Scientist: The target is the bacterial 50S ribosomal protein L7/L12, and the binder is a nanobody.

Target sequence: MAVAAVPGAGGGAAAGAAAAEEKTEFDVILGAAGEKKIQVIKVVRELTGLGLKEAKDLVDGAPKPVKERVTKAEADDMKKKLEEQGATVSIK

Starting nanobody: QLQLVESGGGLVQAGGSLRLSCTASGSTDFMGWFRQGPGKEREFVAYIDVIDGTTYYADSVKGRFTISRDNAKNTLYLQMNSLKSEDTAVYYCVALSRRYDWEDVWGKGTRVTVSS

A model of the two together, with the target as the first chain:
């Protein structure tokens, strides 16, 4: 229930809901490619849309951001895909 | 703007030790070292997540190099033991921070020469 606060009505349930803050944007950082560098490059291309050269440069230069300002669900999915290829991934 | 200053490079005999330092002018989320040997591509050496302390090392340096950080001094260290001629390179300090949109910042490098 989303209710705009009514002046003079005091703090209702909407005031309580407004007090809760949660982080809503996450950054996915590739820390290291691990032993399967070529496979990590392929996943980076799938996640970012980068060309081969740009994706290789990202992976070679890790730690590097892969995606920024994504939802938690998106960040978790990207981390899982990269880690399945042996990469080290941080969500910040 | 974030600046990184390396020091501690020099000439050392194989089997010896050397400690590199890198001082950052501001806060960072990741700091690490890359190196470039003569006629070779730049390669990763080690990094540390400044927040949780997680470290990662290239296989070629595991067990010989130790990365660490003094948070009070904003200074990154690389302790290099059991040095080999293959470790001869220019060593670059690198940092990443969310504050600077994850743009990597590189130091000018410090030269390490390992003689046999």
């Amino acid at each position: 229930m989303a209710v705009a606060a009514v002046p003079g009505a005091g703090g209702g349930a909407a005031a309580g809901a407004a007090a809760a803050e949660e982080k809503t944007e996450f950054d996915v950082i590739l820390g290291a490619a691990g032993e399967k560098k070529i496979q990590v490059i392929k996943v980076v291309r799938e996640l970012t849309g980068l060309g081969l050269k740009e994706a290789k440069d990202l992976v070679d230069g890790a730690p590097k951001p892969v995606k920024e300002r994504v939802t938690k669900a998106e960040a978790d999915d990207m981390k899982k895909k990269l880690e399945e290829q042996g990469a080290t991934v941080s969500i910040k | 703007q974030l600046q990184l200053v390396e020091s501690g490079g020099g000439l050392v005999q194989a089997g010896g030790s050397l400690r590199l330092s890198c001082t950052a002018s501001g806060s960072t989320d990741f700091m690490g070292w890359f190196r470039q040997g003569p006629g070779k591509e730049r390669e990763f050496v080690a990094y540390i997540d400044v927040i949780d302390g997680t470290t990662y090392y290239a296989d070629s340096v595991k067990g010989r190099f130790t990365i660490s950080r003094d948070n009070a001094k904003n200074t990154l260290y690389l302790q290099m033991n059991s040095l080999k001629s293959e470790d001869t390179a220019v060593y670059y300090c690198v940092a990443l921070s969310r504050r600077y949109d994850w743009e990597d910042v590189w130091g000018k490098g410090t030269r390490v020469t390992v003689s046999s």

What is the site like?

Colleague: It is mostly strand surface, where target I29, P63 and P65 lie among polar residues such as D27, K64, T88, S90 and the terminal K92. Numbering is sequential along each chain, not an antibody scheme. Every binding outcome is calculated from a predicted structure, so neither is measured.

Scientist: What does L96→V + R98→S do to the nanobody?

Colleague: Computed binding goes down. Binder L96 originally rests on target P63, while R98 pairs with target D27 and hydrogen-bonds to the K92 backbone. The mutant cannot be placed reliably. Shorter side chains may miss those partners, but neither substitution is isolated.

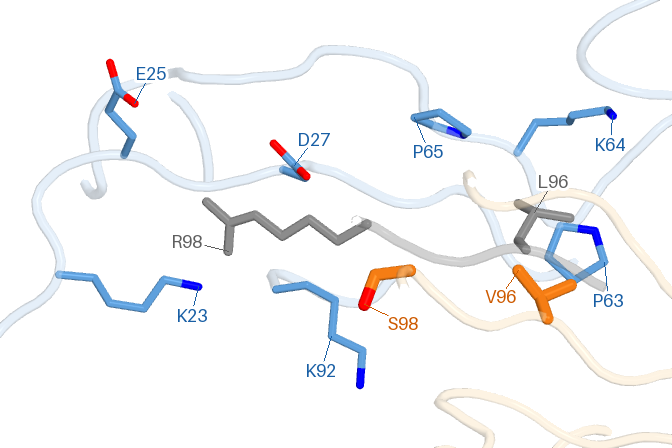
L96→V + R98→S near target D27, P63 and K92, with old side chains gray, new ones orange and target residues blue. Throughout, dashed lines are the polar contacts of just the one model drawn; the text follows the consensus of the predictions, so the two can differ.

Scientist: And D49→E + W102→K?

Colleague: That is predicted to be deleterious, with no dependable pose. In the start, binder D49 forms a salt bridge with target K92, and W102 lies against target D27, I29, P65, E68 and K92, hydrogen-bonding to D27. Lysine probably cannot replace that broad ring, though the longer acid may also matter.

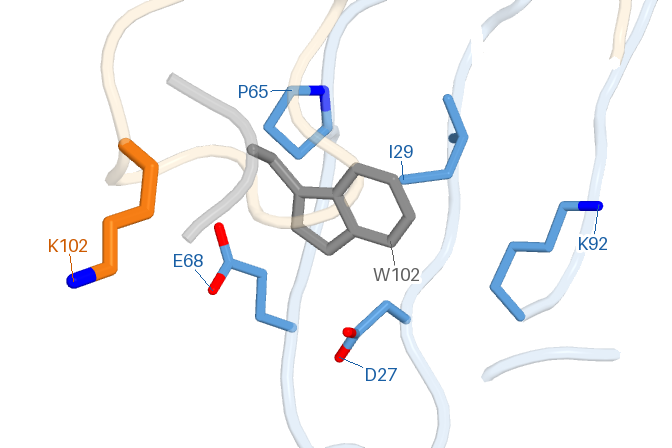
W102→K laid onto the earlier pose, among target D27, I29, P65, E68 and K92.

Scientist: What about W102→Y alone?

Colleague: It is disfavored by the calculation, and its placement is uncertain. An aromatic ring alone seems insufficient, perhaps because tryptophan combines a larger surface with a hydrogen bond to target D27. The start remains the working design.

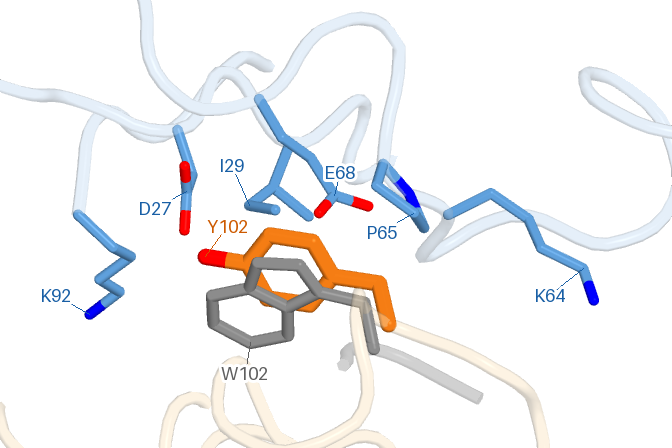
W102→Y laid onto the earlier pose, near target D27, I29 and P65.

Scientist: How does D104→T fare?

Colleague: The modelled interaction gets much stronger, and this becomes the working design. A salt bridge to target K64 gives way to a hydrogen bond with the same lysine. That hardly explains so large a gain, though a neutral side chain may cost less to withdraw from water.

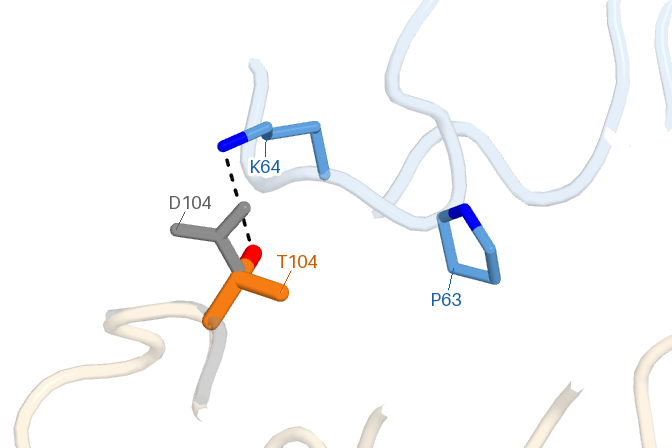
D104→T beside target P63 and K64.

Scientist: From there, Y56→L + T104→W?

Colleague: The pair is computed to be unfavorable. Binder position 56 still touches target A32, but W104 trades the hydrogen bond with target K64 for packing against P63. Binder F34 also loses target G61. Either substitution could be responsible, and neither is kept.

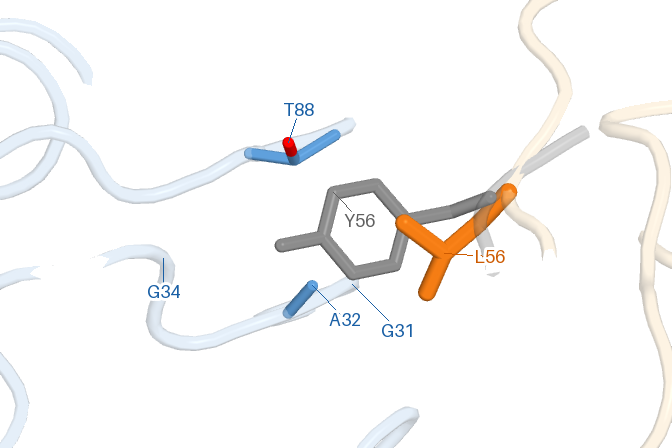
Y56→L near target G31, A32 and T88.

Scientist: What happens with I51→D + R98→K?

Colleague: Computed binding goes up, so both join the working design. Binder I51 only grazes target K92, whereas D51 forms a salt bridge with it. Binder K98, like the arginine, pairs with target D27 and sits near the like-charged K23. The added bridge is a plausible cause, but the substitutions are not separated.

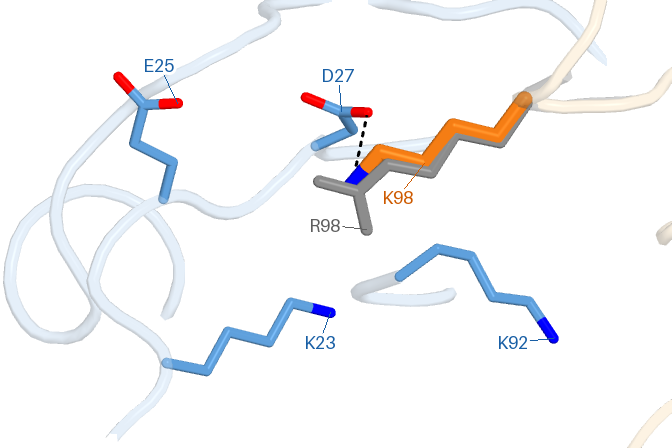
R98→K near target K23, D27 and K92.

Scientist: And Y47→H?

Colleague: The modelled interaction gets weaker, so the working design is unchanged. Both rings lie against target G31 and P63, and binder Y56 gains contact with target T88. These contacts do not explain the decline.

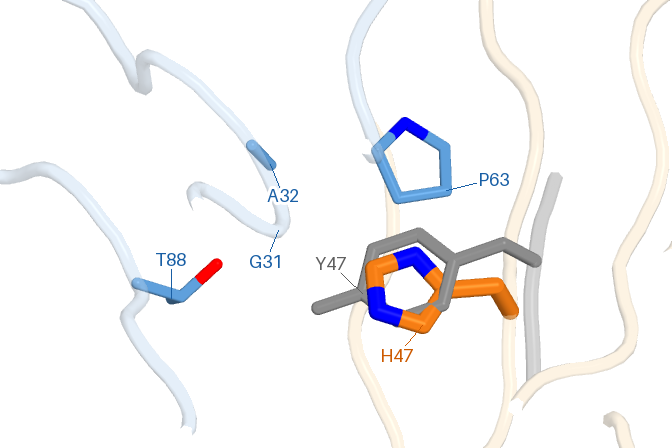
Y47→H beside target G31, P63 and T88.

Scientist: What about F30→V + Y47→H?

Colleague: This mutant is strongly favored by the calculation and becomes the working design. Binder F30 spans target I29, P63, S90 and K92, whereas V30 touches only K92, and the pose shifts. Binder H47 keeps target G31 and now meets T88, with a hydrogen bond. Binder F34 gains target P63, F44 gains target A32, and D29 makes a backbone hydrogen bond to target K92.

Only F30→V distinguishes this from the previous mutant, so it earns the credit when histidine is present. Removing the bulky ring may let the nanobody settle differently.

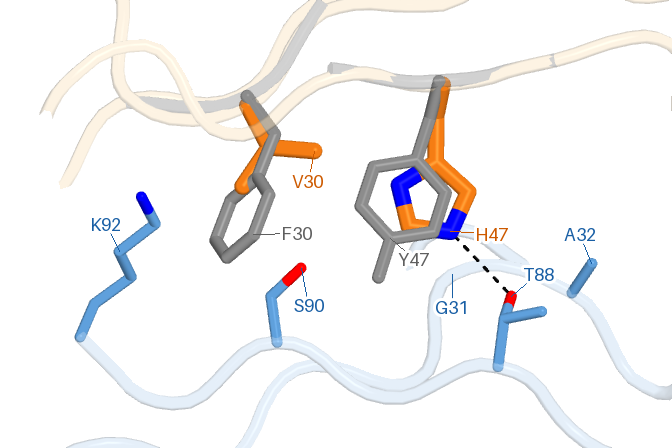
F30→V + Y47→H near target G31, T88 and K92, with the old binder laid onto the new pose.

Scientist: How does D49→N + V94→W compare?

Colleague: Computed binding goes down sharply. Binder N49 retains aspartate's hydrogen bond to target S90 and its packing against K92, but an amide cannot form the salt bridge. Position 94 touches target P63 either way, while binder H47 switches its hydrogen bond from target T88 to S90. Lost charge, added bulk or both may be responsible.

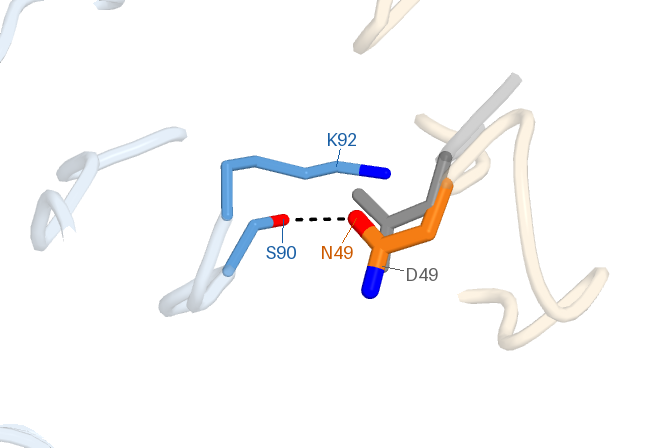
D49→N beside target S90 and K92.

Scientist: And V50→Y on its own?

Colleague: It is predicted to be highly deleterious. Either side chain only brushes target K92. Packing against that lysine passes from binder D49 to D51, so the larger ring may disturb its neighbours, but the contacts leave the size of the loss unexplained.

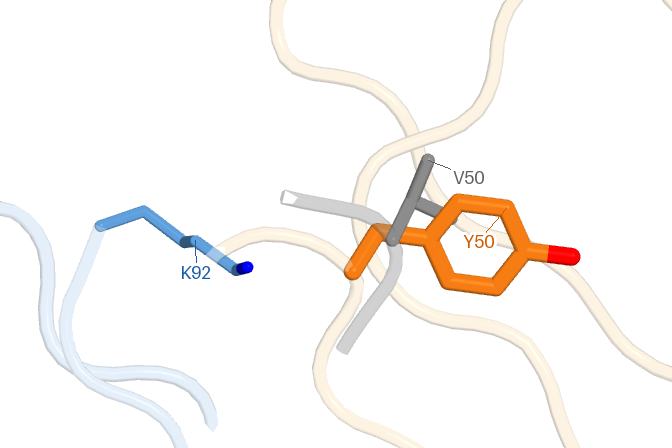
V50→Y near target K92.

Scientist: What does D29→I + Y56→F do?

Colleague: The modelled interaction gets much weaker. Binder I29 keeps the backbone hydrogen bond to target K92 and adds packing. Binder F56 still rests on target T88 but lacks the hydroxyl that bonds to the V89 backbone. Binder W102 also moves its hydrogen bond from target D27 to E68, so the missing hydroxyl is only one candidate cause.

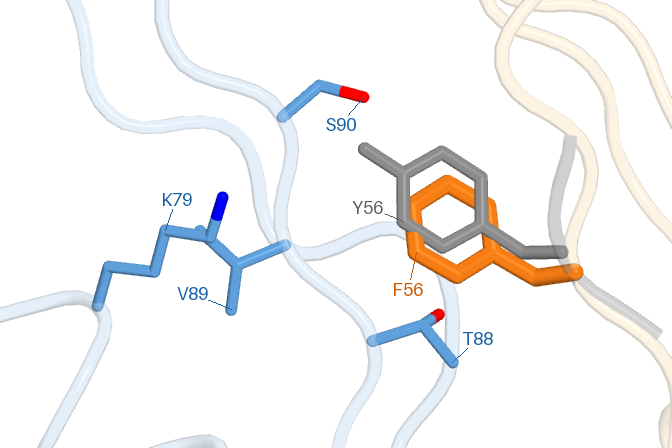
Y56→F near target T88, V89 and S90.

Scientist: And Y56→H + K98→N?

Colleague: That is strongly disfavored by the calculation. Binder H56 touches target T88 without bonding to V89, and the short, neutral N98 scarcely reaches target D27, giving up the salt bridge. Binder H47 and D49 lose their hydrogen bonds to target T88 and S90 too, suggesting that the damage is spread out.

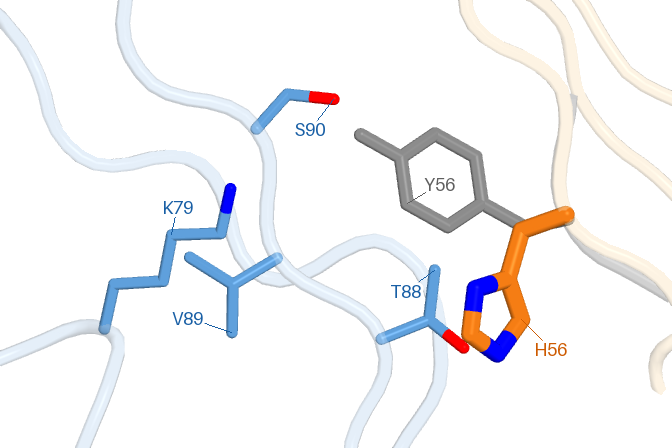
Y56→H near target K79, T88 and V89.

Scientist: What about D49→Q + W102→D?

Colleague: It is computed to be very unfavorable, and no reliable pose emerges. Glutamine removes a charge that pairs with target K92. Aspartate replaces the broad ring with a small acid, which target D27 and E68 might repel.

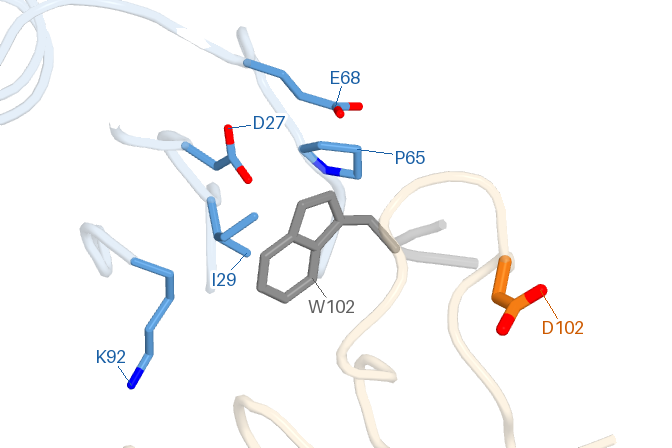
W102→D laid onto the earlier pose, near target D27, E68 and K92.

Scientist: How does Y56→I + T104→Q fare?

Colleague: Computed binding goes down a long way. Binder I56 keeps target T88 but cannot hydrogen-bond through its side chain to V89. In the working design, binder T104 both touches target P63 and bonds to its backbone. Glutamine bonds to the target backbone at G61 and P63 but loses that packing. Its extra hydrogen bond apparently fails to offset the pair's losses.

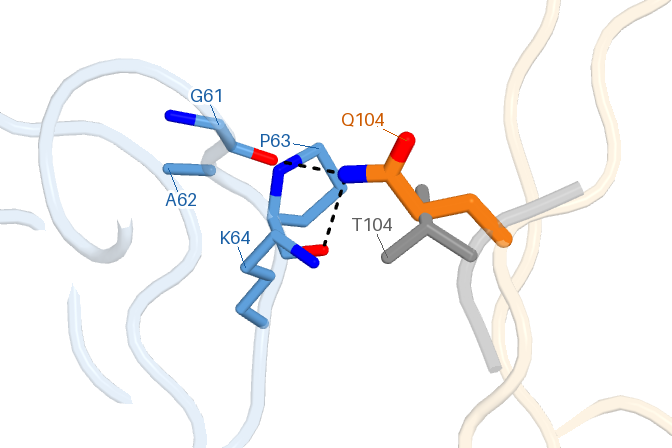
T104→Q beside target G61, P63 and K64.

Scientist: And Y56→W + T104→H?

Colleague: This pair is predicted to be strongly deleterious. Binder W56 covers target A32 and T88 but drops the V89 hydrogen bond. Binder H104 behaves like glutamine, bonding to the target backbone at G61 and P63 without threonine's packing. Binder V94 loses target P63 as well, so the larger residues may unsettle the fit.

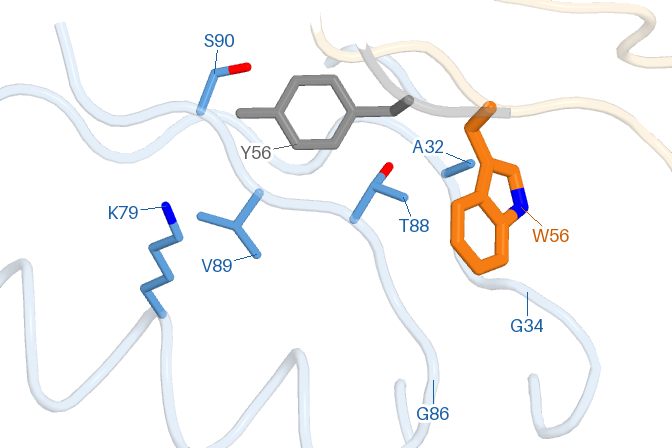
Y56→W near target A32, T88 and V89.

Scientist: What happens with V94→E + W102→M?

Colleague: The modelled interaction gets far weaker, and the mutant has no trustworthy placement. Glutamate would put a charge where binder V94 meets the nonpolar ring of target P63. Methionine is hydrophobic but offers neither tryptophan's flat face nor its hydrogen bond to target D27. Both could contribute.

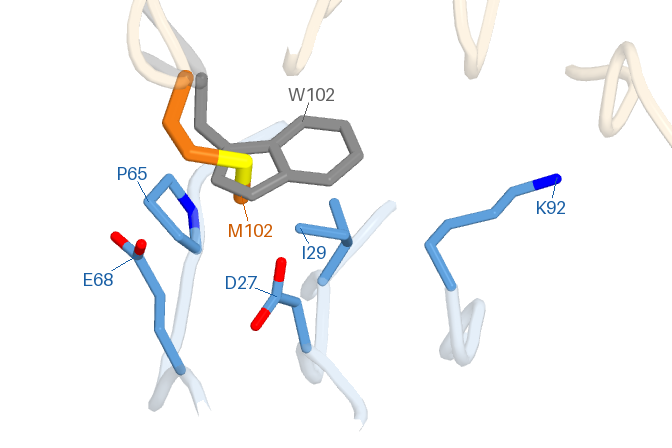
W102→M laid onto the earlier pose, near target D27, I29 and P65.

Scientist: And D49→R + L96→H?

Colleague: It is heavily disfavored by the calculation. With the pose uncertain, only the old contacts offer clues. Arginine would bring a positive charge to where binder D49 pairs with target K92, and histidine is more polar than the leucine resting on target P63.

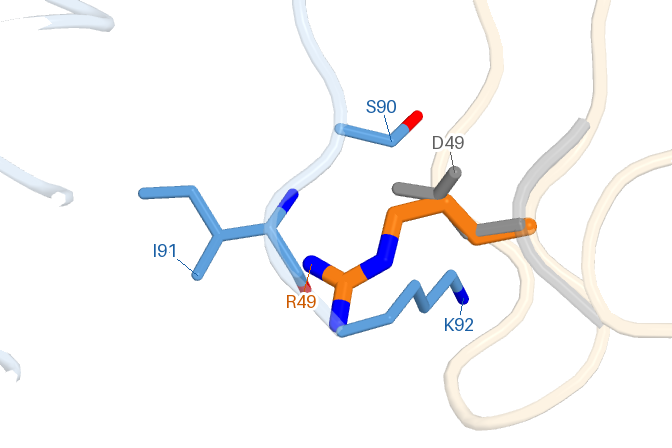
D49→R laid onto the earlier pose, beside target S90 and K92.

Scientist: Which design ranks highest overall?

Colleague: The working design carrying F30→V + Y47→H + I51→D + R98→K + D104→T. Its predicted binding is far stronger than the start's, and its interface is modelled with confidence.

Its sequence: QLQLVESGGGLVQAGGSLRLSCTASGSTDVMGWFRQGPGKEREFVAHIDVDDGTTYYADSVKGRFTISRDNAKNTLYLQMNSLKSEDTAVYYCVALSKRYDWETVWGKGTRVTVSS

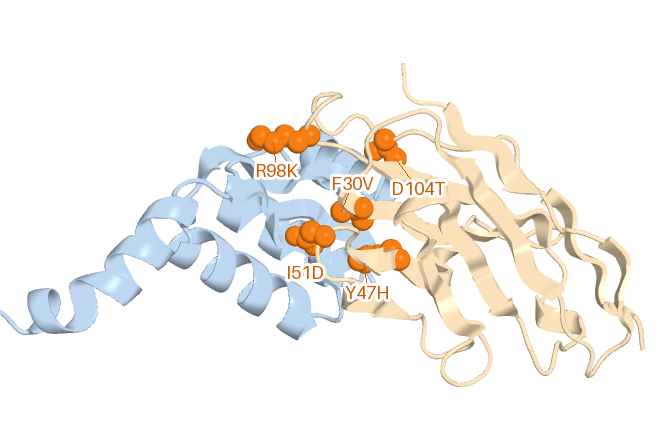
The whole final complex, with the target pale blue, the binder pale orange and side chains that differ from the start as orange spheres.

Scientist: So what does this target want from a binder?

Colleague: The predictions favor acids at binder positions 49 and 51 around target K92, and a positive residue at 98 facing target D27. They favor tryptophan at binder 102, spread over target I29 and P65, and tyrosine at 56, reaching the target V89 backbone. Target P63 is surrounded by the binder's nonpolar F34, V94, L96 and W106, with small, neutral threonine preferred at 104. Histidine at binder 47, bonding to target T88, is favored together with the smaller valine at 30, but not with phenylalanine there.

The predictions argue most directly against tyrosine at binder 50 or 102. Mutants that remove the acid at 49, replace Y56, enlarge T104 or make 94 or 96 polar are also disfavored, although that evidence comes from paired substitutions.